Engineer: The target is the quinol monooxygenase YgiN from Pseudomonas: MSIDIVVFFSVSAANRVELGRHFSELAAHTLNEPGCQRFEVYEQSPEAGGFALVERWQDDSAISDHMGMPYTEHFIANAKHLIEHSEVHRLTSLTRD

The starting design is a 63-residue minibinder: SLAELFRRAVVDGELTKEELMAEARRRGYDPERVQYLYDILDFGGQGFPPAVEKKLEEIEAAE

Co-folded model of the target and the binder:
């Protein structure tokens, strides 16, 4: 059964462009993963300056594989410090079941 | 082991980040490696428990 995830990220205005570049690079690699069914990055309202990440994975193994990819670990090492706060929501569809 | 320390900090909530870093230094682990692995585990622990377990197994195997 597929897994839906939404993550909200906050970032300072000074770091927003750089973090966005890291997200774009991550997404480009991640979309090639066989277990990745959705991986989309959104900017929140311009005033808030944050990001939202909308993901769908085939199963938990797909998420584990993604978290171990070199480009994912590179993102964490180089971009995590730009994130002020993140909020992860693992979701179950009310309508797609 | 280093994997055990990470589990106590990231999974079990028994240690703060500061306590983990202090104990890792006392045991002679490389601070840069500990920080790198902590960031990965901390990021994964925010809703990806199987990914955290897989990474802990990798750390343990490399010890």
């Amino acid at each position: 059964m597929s897994i839906d995830i939404v993550v909200f990220f906050s970032v300072s205005a000074a770091n927003r462009v750089e973090l966005g570049r890291h997200f774009s690079e991550l997404a480009a690699h991640t979309l090639n993963e066989p277990g990745c069914q959705r991986f989309e990055v959104y900017e929140q309202s311009p005033e808030a300056g944050g990001f939202a990440l909308v993901e769908r994975w085939q199963d938990d193994s797909a998420i584990s594989d993604h978290m171990g990819m070199p480009y994912t670990e590179h993102f964490i090492a180089n971009a995590k410090h730009l994130i002020e706060h993140s909020e992860v929501h693992r979701l179950t569809s009310l309508t797609r079941d | 082991s280093l994997a055990e320390l990470f589990r106590r900090a990231v999974v079990d909530g028994e240690l703060t980040k500061e306590e983990l870093m202090a104990e890792a230094r006392r045991r002679g682990y490389d601070p840069e490696r500990v920080q790198y692995l902590y960031d990965i585990l901390d990021f994964g622990g925010q809703g990806f428990p199987p990914a955290v377990e897989k990474k802990l197994e990798e750390i343990e195997a490399a010890e």

How does it sit?

Analyst: Every structure and binding outcome here is a computer prediction, not a measurement. The binder uses helices 3 and 4 and the loop between them. Its Ile40, Phe43 and Phe48 cover a hydrophobic patch that includes the target's Phe9, Ile63, Met67 and Ile76, with salt bridges to the target's Asp65, Glu73 and Lys80.

Engineer: What is expected of I40M+D42Y+F43V+A51I? Ile40 touches the target's Glu73 and Ile76, Asp42 its Lys80, Phe43 its hydrophobic patch, and Ala51 its Ser64 and Met67.

Analyst: Binding is likely impaired relative to the start. The mutant has no reliable placement. Shrinking Phe43 may uncover the patch, but no single mutation can be blamed.

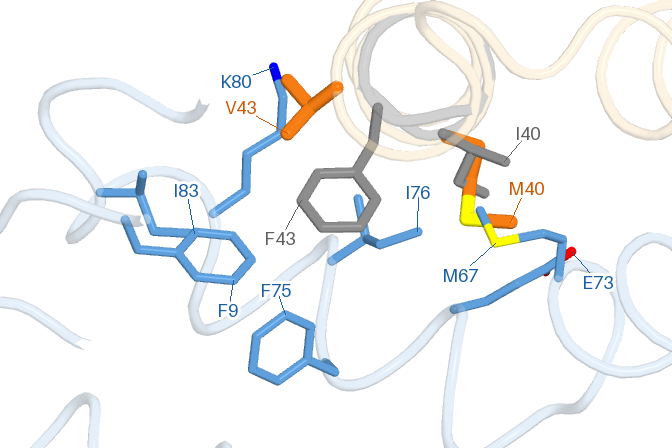
F43V and I40M overlaid on the earlier pose near target Phe9, Met67 and Ile76, with old side chains gray, new ones orange and target residues blue. These views use one predicted model apiece and draw its polar contacts as dashes; only those that persist from model to model count as bonds in the text.

Engineer: Would G44Q compromise the hold? Gly44, in helix 3, only grazes the target's Met67.

Analyst: Yes, it likely would. How this mutant docks is uncertain, so contacts offer no explanation.

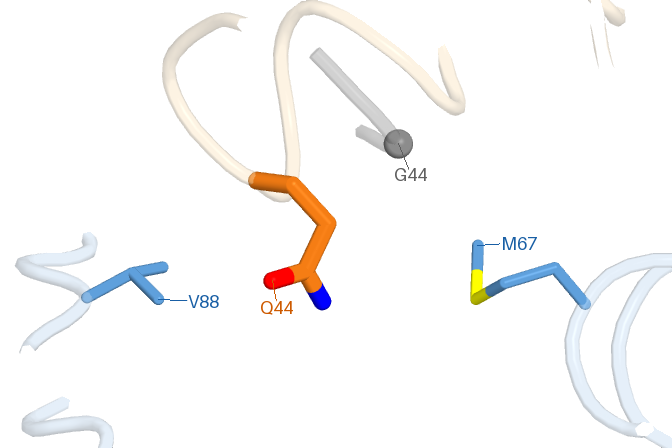
G44Q overlaid on the earlier pose, near target Met67 and Val88.

Engineer: How would T16S+K17P+R27Q+R33K change engagement? These positions, in a loop and helices 2 and 3, make no lasting target contact.

Analyst: It is predicted to weaken engagement, leaving no clear binding mode. Any effect is presumably indirect, perhaps through the binder's fold.

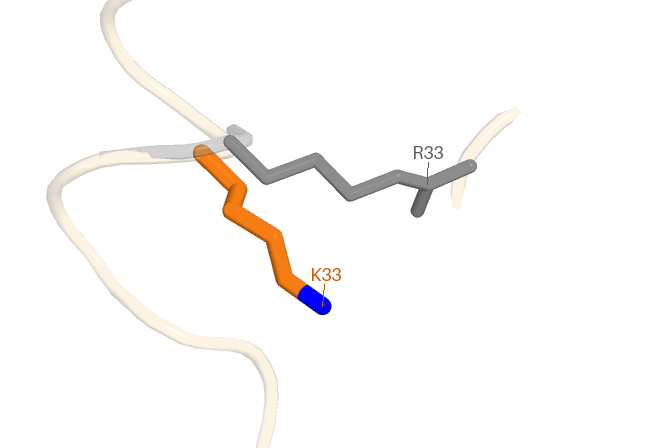
R33K overlaid on the earlier pose, with no target residue close enough to draw.

Engineer: What is the outlook for D39P+D42Y+A51L+K54S? Both aspartates pair with the target's Lys80, Ala51 meets its Ser64 and Met67, and Lys54 pairs with its Asp65.

Analyst: Probably poorer binding than the start. No dependable pose emerges. Removing those charges and putting proline inside helix 3 could both contribute.

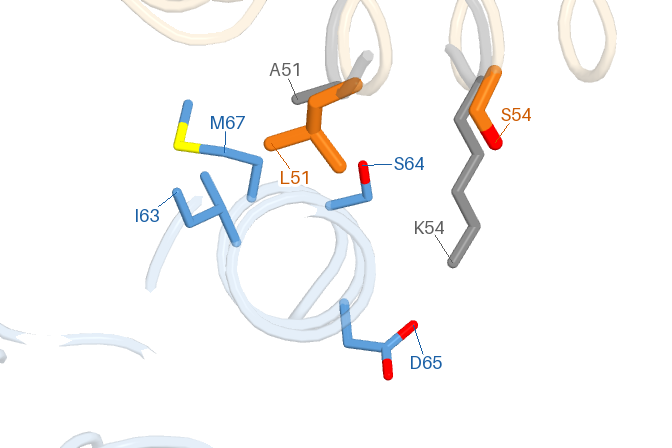
A51L and K54S overlaid on the earlier pose, near target Ser64, Asp65 and Met67.

Engineer: Would Q46I loosen the hold? Gln46, in helix 3, hydrogen-bonds to the target's Ser86 and rests against its Val88.

Analyst: Probably so. The docking is unresolved, but isoleucine's side chain cannot make that hydrogen bond, which may matter.

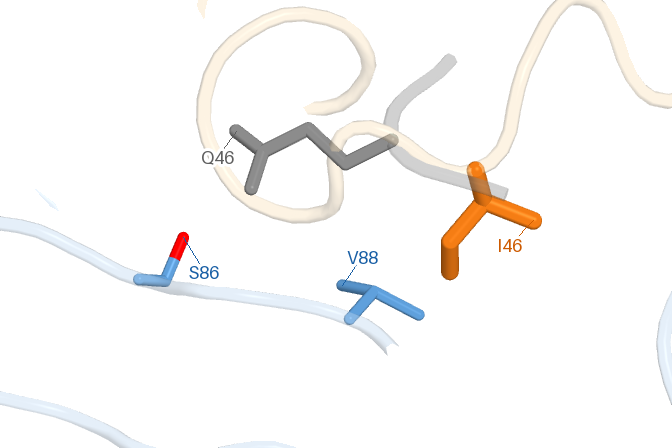
Q46I overlaid on the earlier pose, beside target Ser86 and Val88.

Engineer: What would K55A do to engagement? Lys55, in helix 4, forms a salt bridge with the target's Glu73.

Analyst: It is expected to weaken it. The mutant cannot be placed with confidence, and losing the charge pair is a plausible cause.

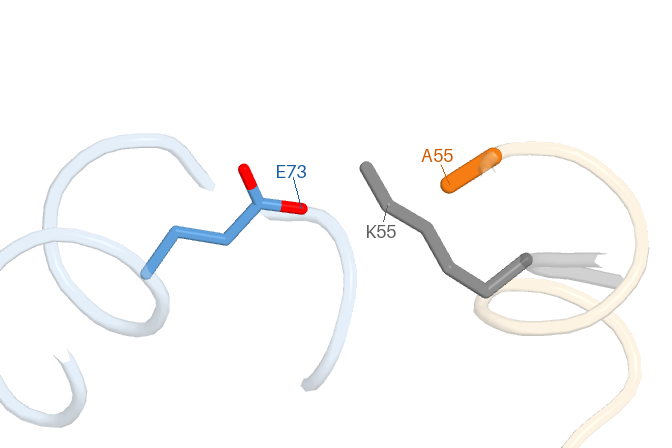
K55A overlaid on the earlier pose, beside target Glu73.

Engineer: How should D39N fare? Asp39, in helix 3, lies against the target's Lys80 in a salt bridge.

Analyst: Binding is likely impaired, with no settled pose. Asparagine is similar in size but neutral, suggesting that the charge matters.

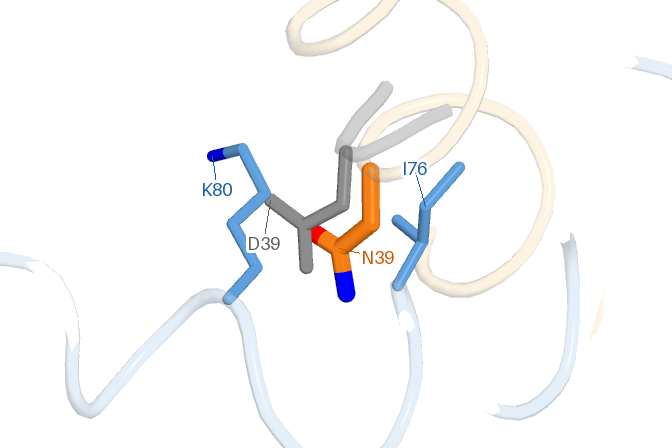
D39N beside target Ile76 and Lys80.

Engineer: Would D39A, at that same contact, compromise the hold?

Analyst: Likely yes. Placement is again uncertain, and alanine also lacks the charge to pair with the target's Lys80, which fits the same reading.

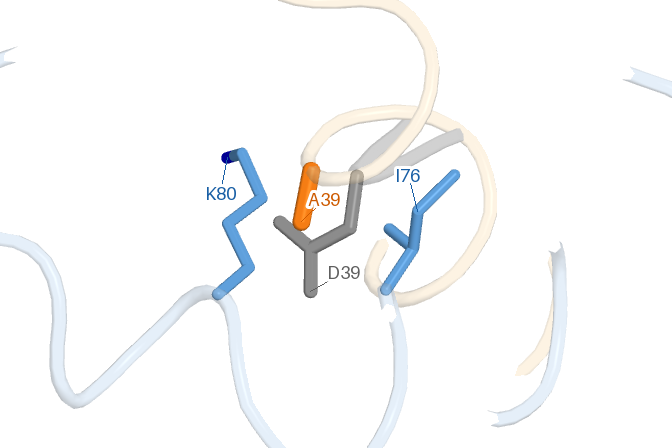
D39A overlaid on the earlier pose, near target Ile76 and Lys80.

Engineer: How would A51I alone affect engagement? Ala51, in helix 4, sits against the target's Ser64 and Met67.

Analyst: Predicted engagement weakens, so the start remains the best design so far. There is no trustworthy pose, though a bulky branched residue may crowd this spot.

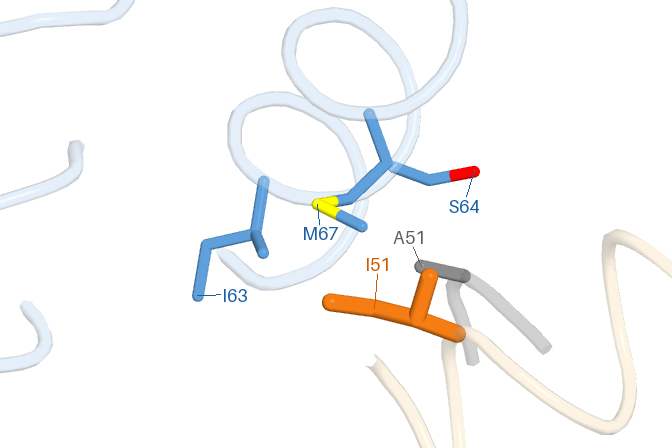
A51I near target Ile63, Ser64 and Met67.

Engineer: What is expected of G47I? Gly47, at the end of helix 3, just brushes the target's Arg90.

Analyst: Binding is likely much improved, making this the best design so far. Ile47 and the binder's Phe48 now lie against the target's Met67, and Phe43 reaches its Ile83. Meanwhile, Ile40 loses the target's Ile76 and Asp42 its Lys80. Better hydrophobic cover of the methionine plausibly outweighs those losses.

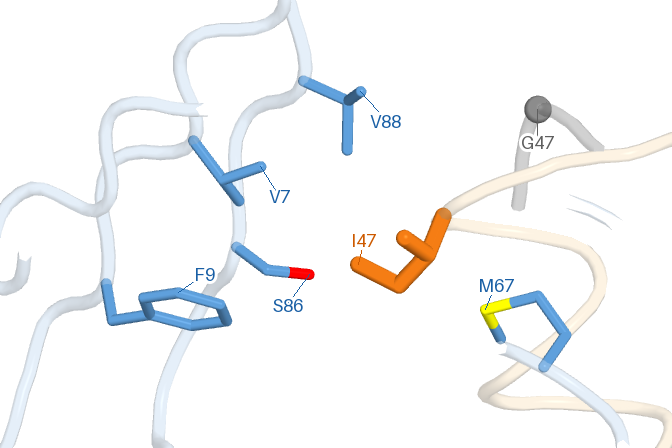
G47I with the old binder overlaid on the new pose, near target Val7, Phe9 and Met67.

Engineer: With G47I kept, would Y36K+F43G+G44F+K55H compromise the hold? Tyr36 and Lys55 bond to the target's Glu73, Phe43 meets its Ile76, Lys80 and Ile83, and Gly44 skims its Met67 and Ile76.

Analyst: Yes, probably severely. No convincing pose remains. Losing aromatic packing and the glutamate's partners could be responsible, but the effects cannot be separated.

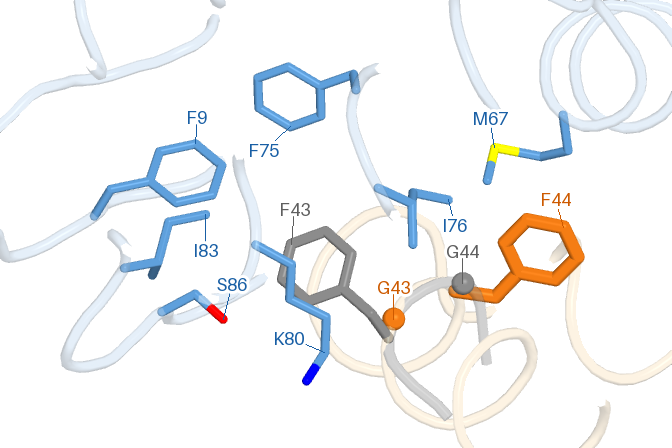
F43G and G44F near target Phe9, Met67, Ile76 and Lys80.

Engineer: How would F43T+F48W+A51G+K54R change engagement? Phe43 sits as before, the loop's Phe48 touches the target's Asp60, Ile63, Ser64 and Met67, Ala51 its Met67, and Lys54 its Asp65.

Analyst: It is predicted to weaken engagement greatly, and the binding mode is unclear. Replacing both phenylalanines may spoil the hydrophobic fit, while glycine may destabilize helix 4.

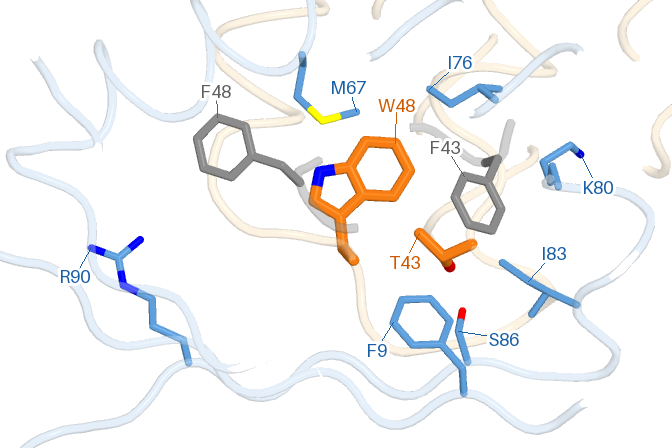
F43T and F48W near target Phe9, Met67, Ile76 and Arg90.

Engineer: What is the forecast for K54Q? Lys54, in helix 4, forms a salt bridge with the target's Asp65.

Analyst: Binding is likely comparable to the best design so far, and the mutation is not kept. Gln54 lies against the target's Ser64, hydrogen-bonding to its backbone and side chain, which may offset the lost bridge.

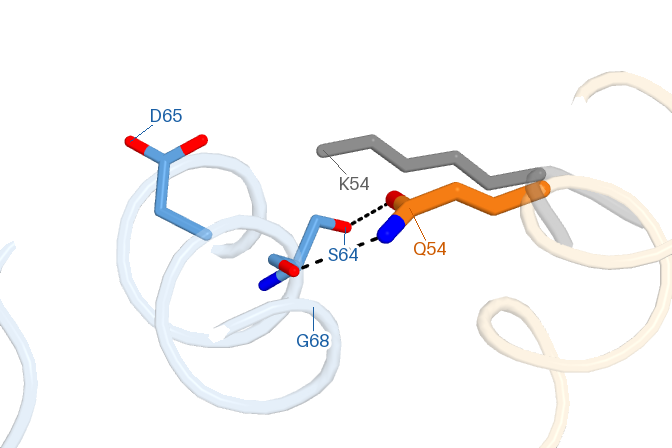
K54Q near target Ser64, Asp65 and Gly68.

Engineer: Would G44Q loosen the hold of the G47I design? Gly44 there scarcely reaches the target's Met67 and Ile76.

Analyst: Unlikely; the hold would probably tighten, and this becomes the best design so far. Gln44 rests on the target's Met67. Ile40 regains the target's Ile76 and Asp42 its Lys80, while Phe43 leaves its Ile83 and Phe48 its Met67. The same mutation hurt the starting design, so Ile47 may establish a pose in which glutamine fits.

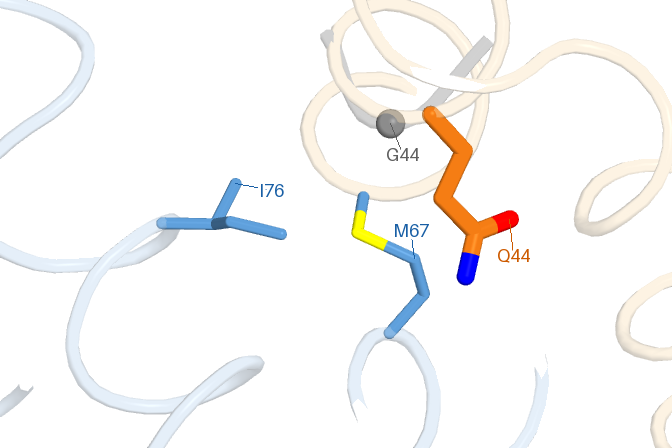
G44Q beside target Met67 and Ile76.

Engineer: With G44Q+G47I carried forward, how would K54H alter engagement? Lys54 still pairs with the target's Asp65.

Analyst: Modelled engagement weakens. His54 finds no steady partner, so unlike glutamine it apparently offers nothing in exchange for the bridge.

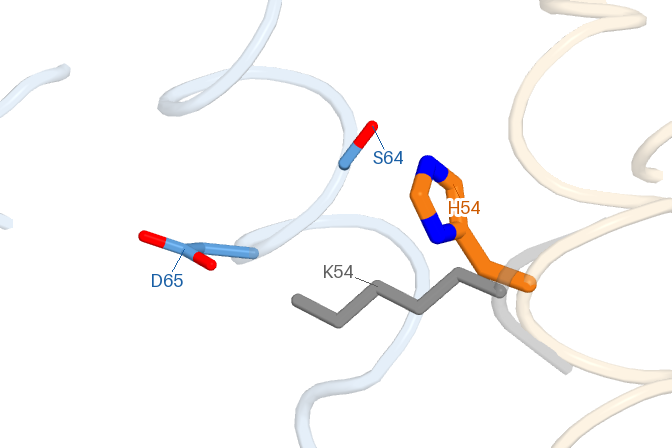
K54H near target Ser64 and Asp65.

Engineer: How should I40V compare? Ile40, in helix 3, nestles against the target's Glu73 and Ile76.

Analyst: Binding is likely impaired. Val40 keeps both partners and Phe48 regains the target's Met67, so the contacts do not explain the drop. Valine may fill the space less well.

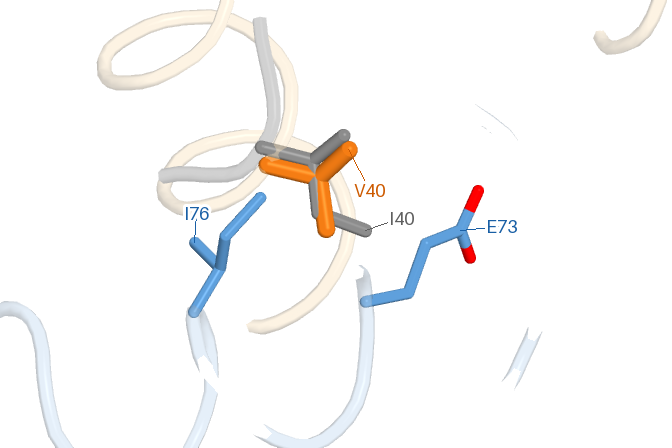
I40V beside target Glu73 and Ile76.

Engineer: Would F6L+T16S+G45E+A61E compromise the hold? These lie in helix 1, a loop, helix 3 and helix 4, without steady target contact.

Analyst: Unlikely; it would probably tighten, and all four join the best design so far. The new residues make no lasting contact either. Replacing Gly45 might stabilize helix 3, but no mutant isolates that effect.

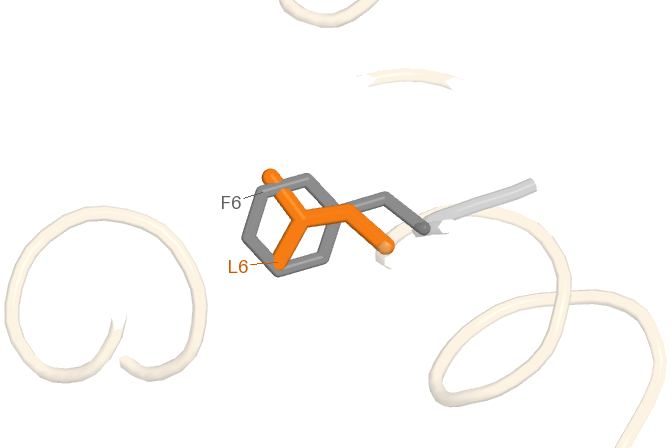
F6L, with no target residue close enough to draw.

Engineer: How would Y36W change engagement? Tyr36, in helix 3, hydrogen-bonds to the target's Glu73 and touches its Ala77.

Analyst: It is expected to weaken it. Trp36 touches both residues but loses the hydrogen bond, suggesting that tyrosine's hydroxyl is worth more than a larger ring.

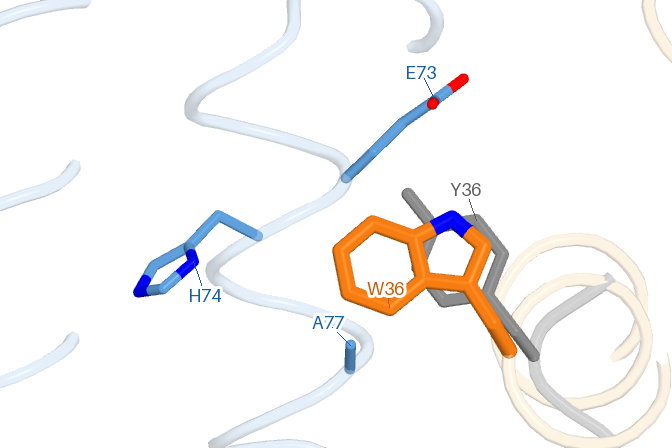
Y36W near target Glu73, His74 and Ala77.

Engineer: Which design is best overall?

Analyst: The one carrying F6L+T16S+G44Q+G45E+G47I+A61E, predicted to bind far better than the start, with a confidently modelled interface: SLAELLRRAVVDGELSKEELMAEARRRGYDPERVQYLYDILDFQEQIFPPAVEKKLEEIEEAE

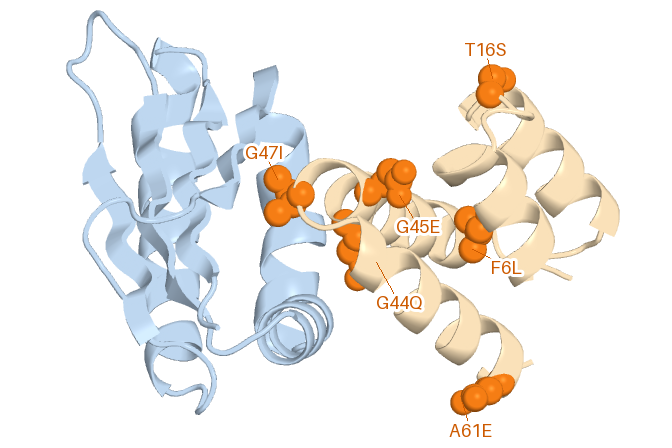
The final complex, with the target pale blue, the binder pale orange and side chains that differ from the start as orange spheres.

Engineer: What does this target want from a binder?

Analyst: The predictions favor hydrophobic cover around the target's Phe9, Ile63, Met67 and Ile76. The binder supplies it with Ile40, Phe43, Phe48 and Ile47, the last bringing the largest gain. Gln44 helps once Ile47 is present, and Ala51 seems best kept small.

Around that patch, they favor matched polar partners: Tyr36 and Lys55 for the target's Glu73, acidic Asp39 and Asp42 beside its Lys80, and either Lys54 for its Asp65 or Gln54 for its Ser64. The case for the binder's Asp42, Phe43 and Phe48 rests only on contacts and combined mutations.

On the binder, the predictions argue against neutralizing Asp39 or Lys55, shortening Ile40, and placing tryptophan at 36, isoleucine at 46 or 51, or histidine at 54.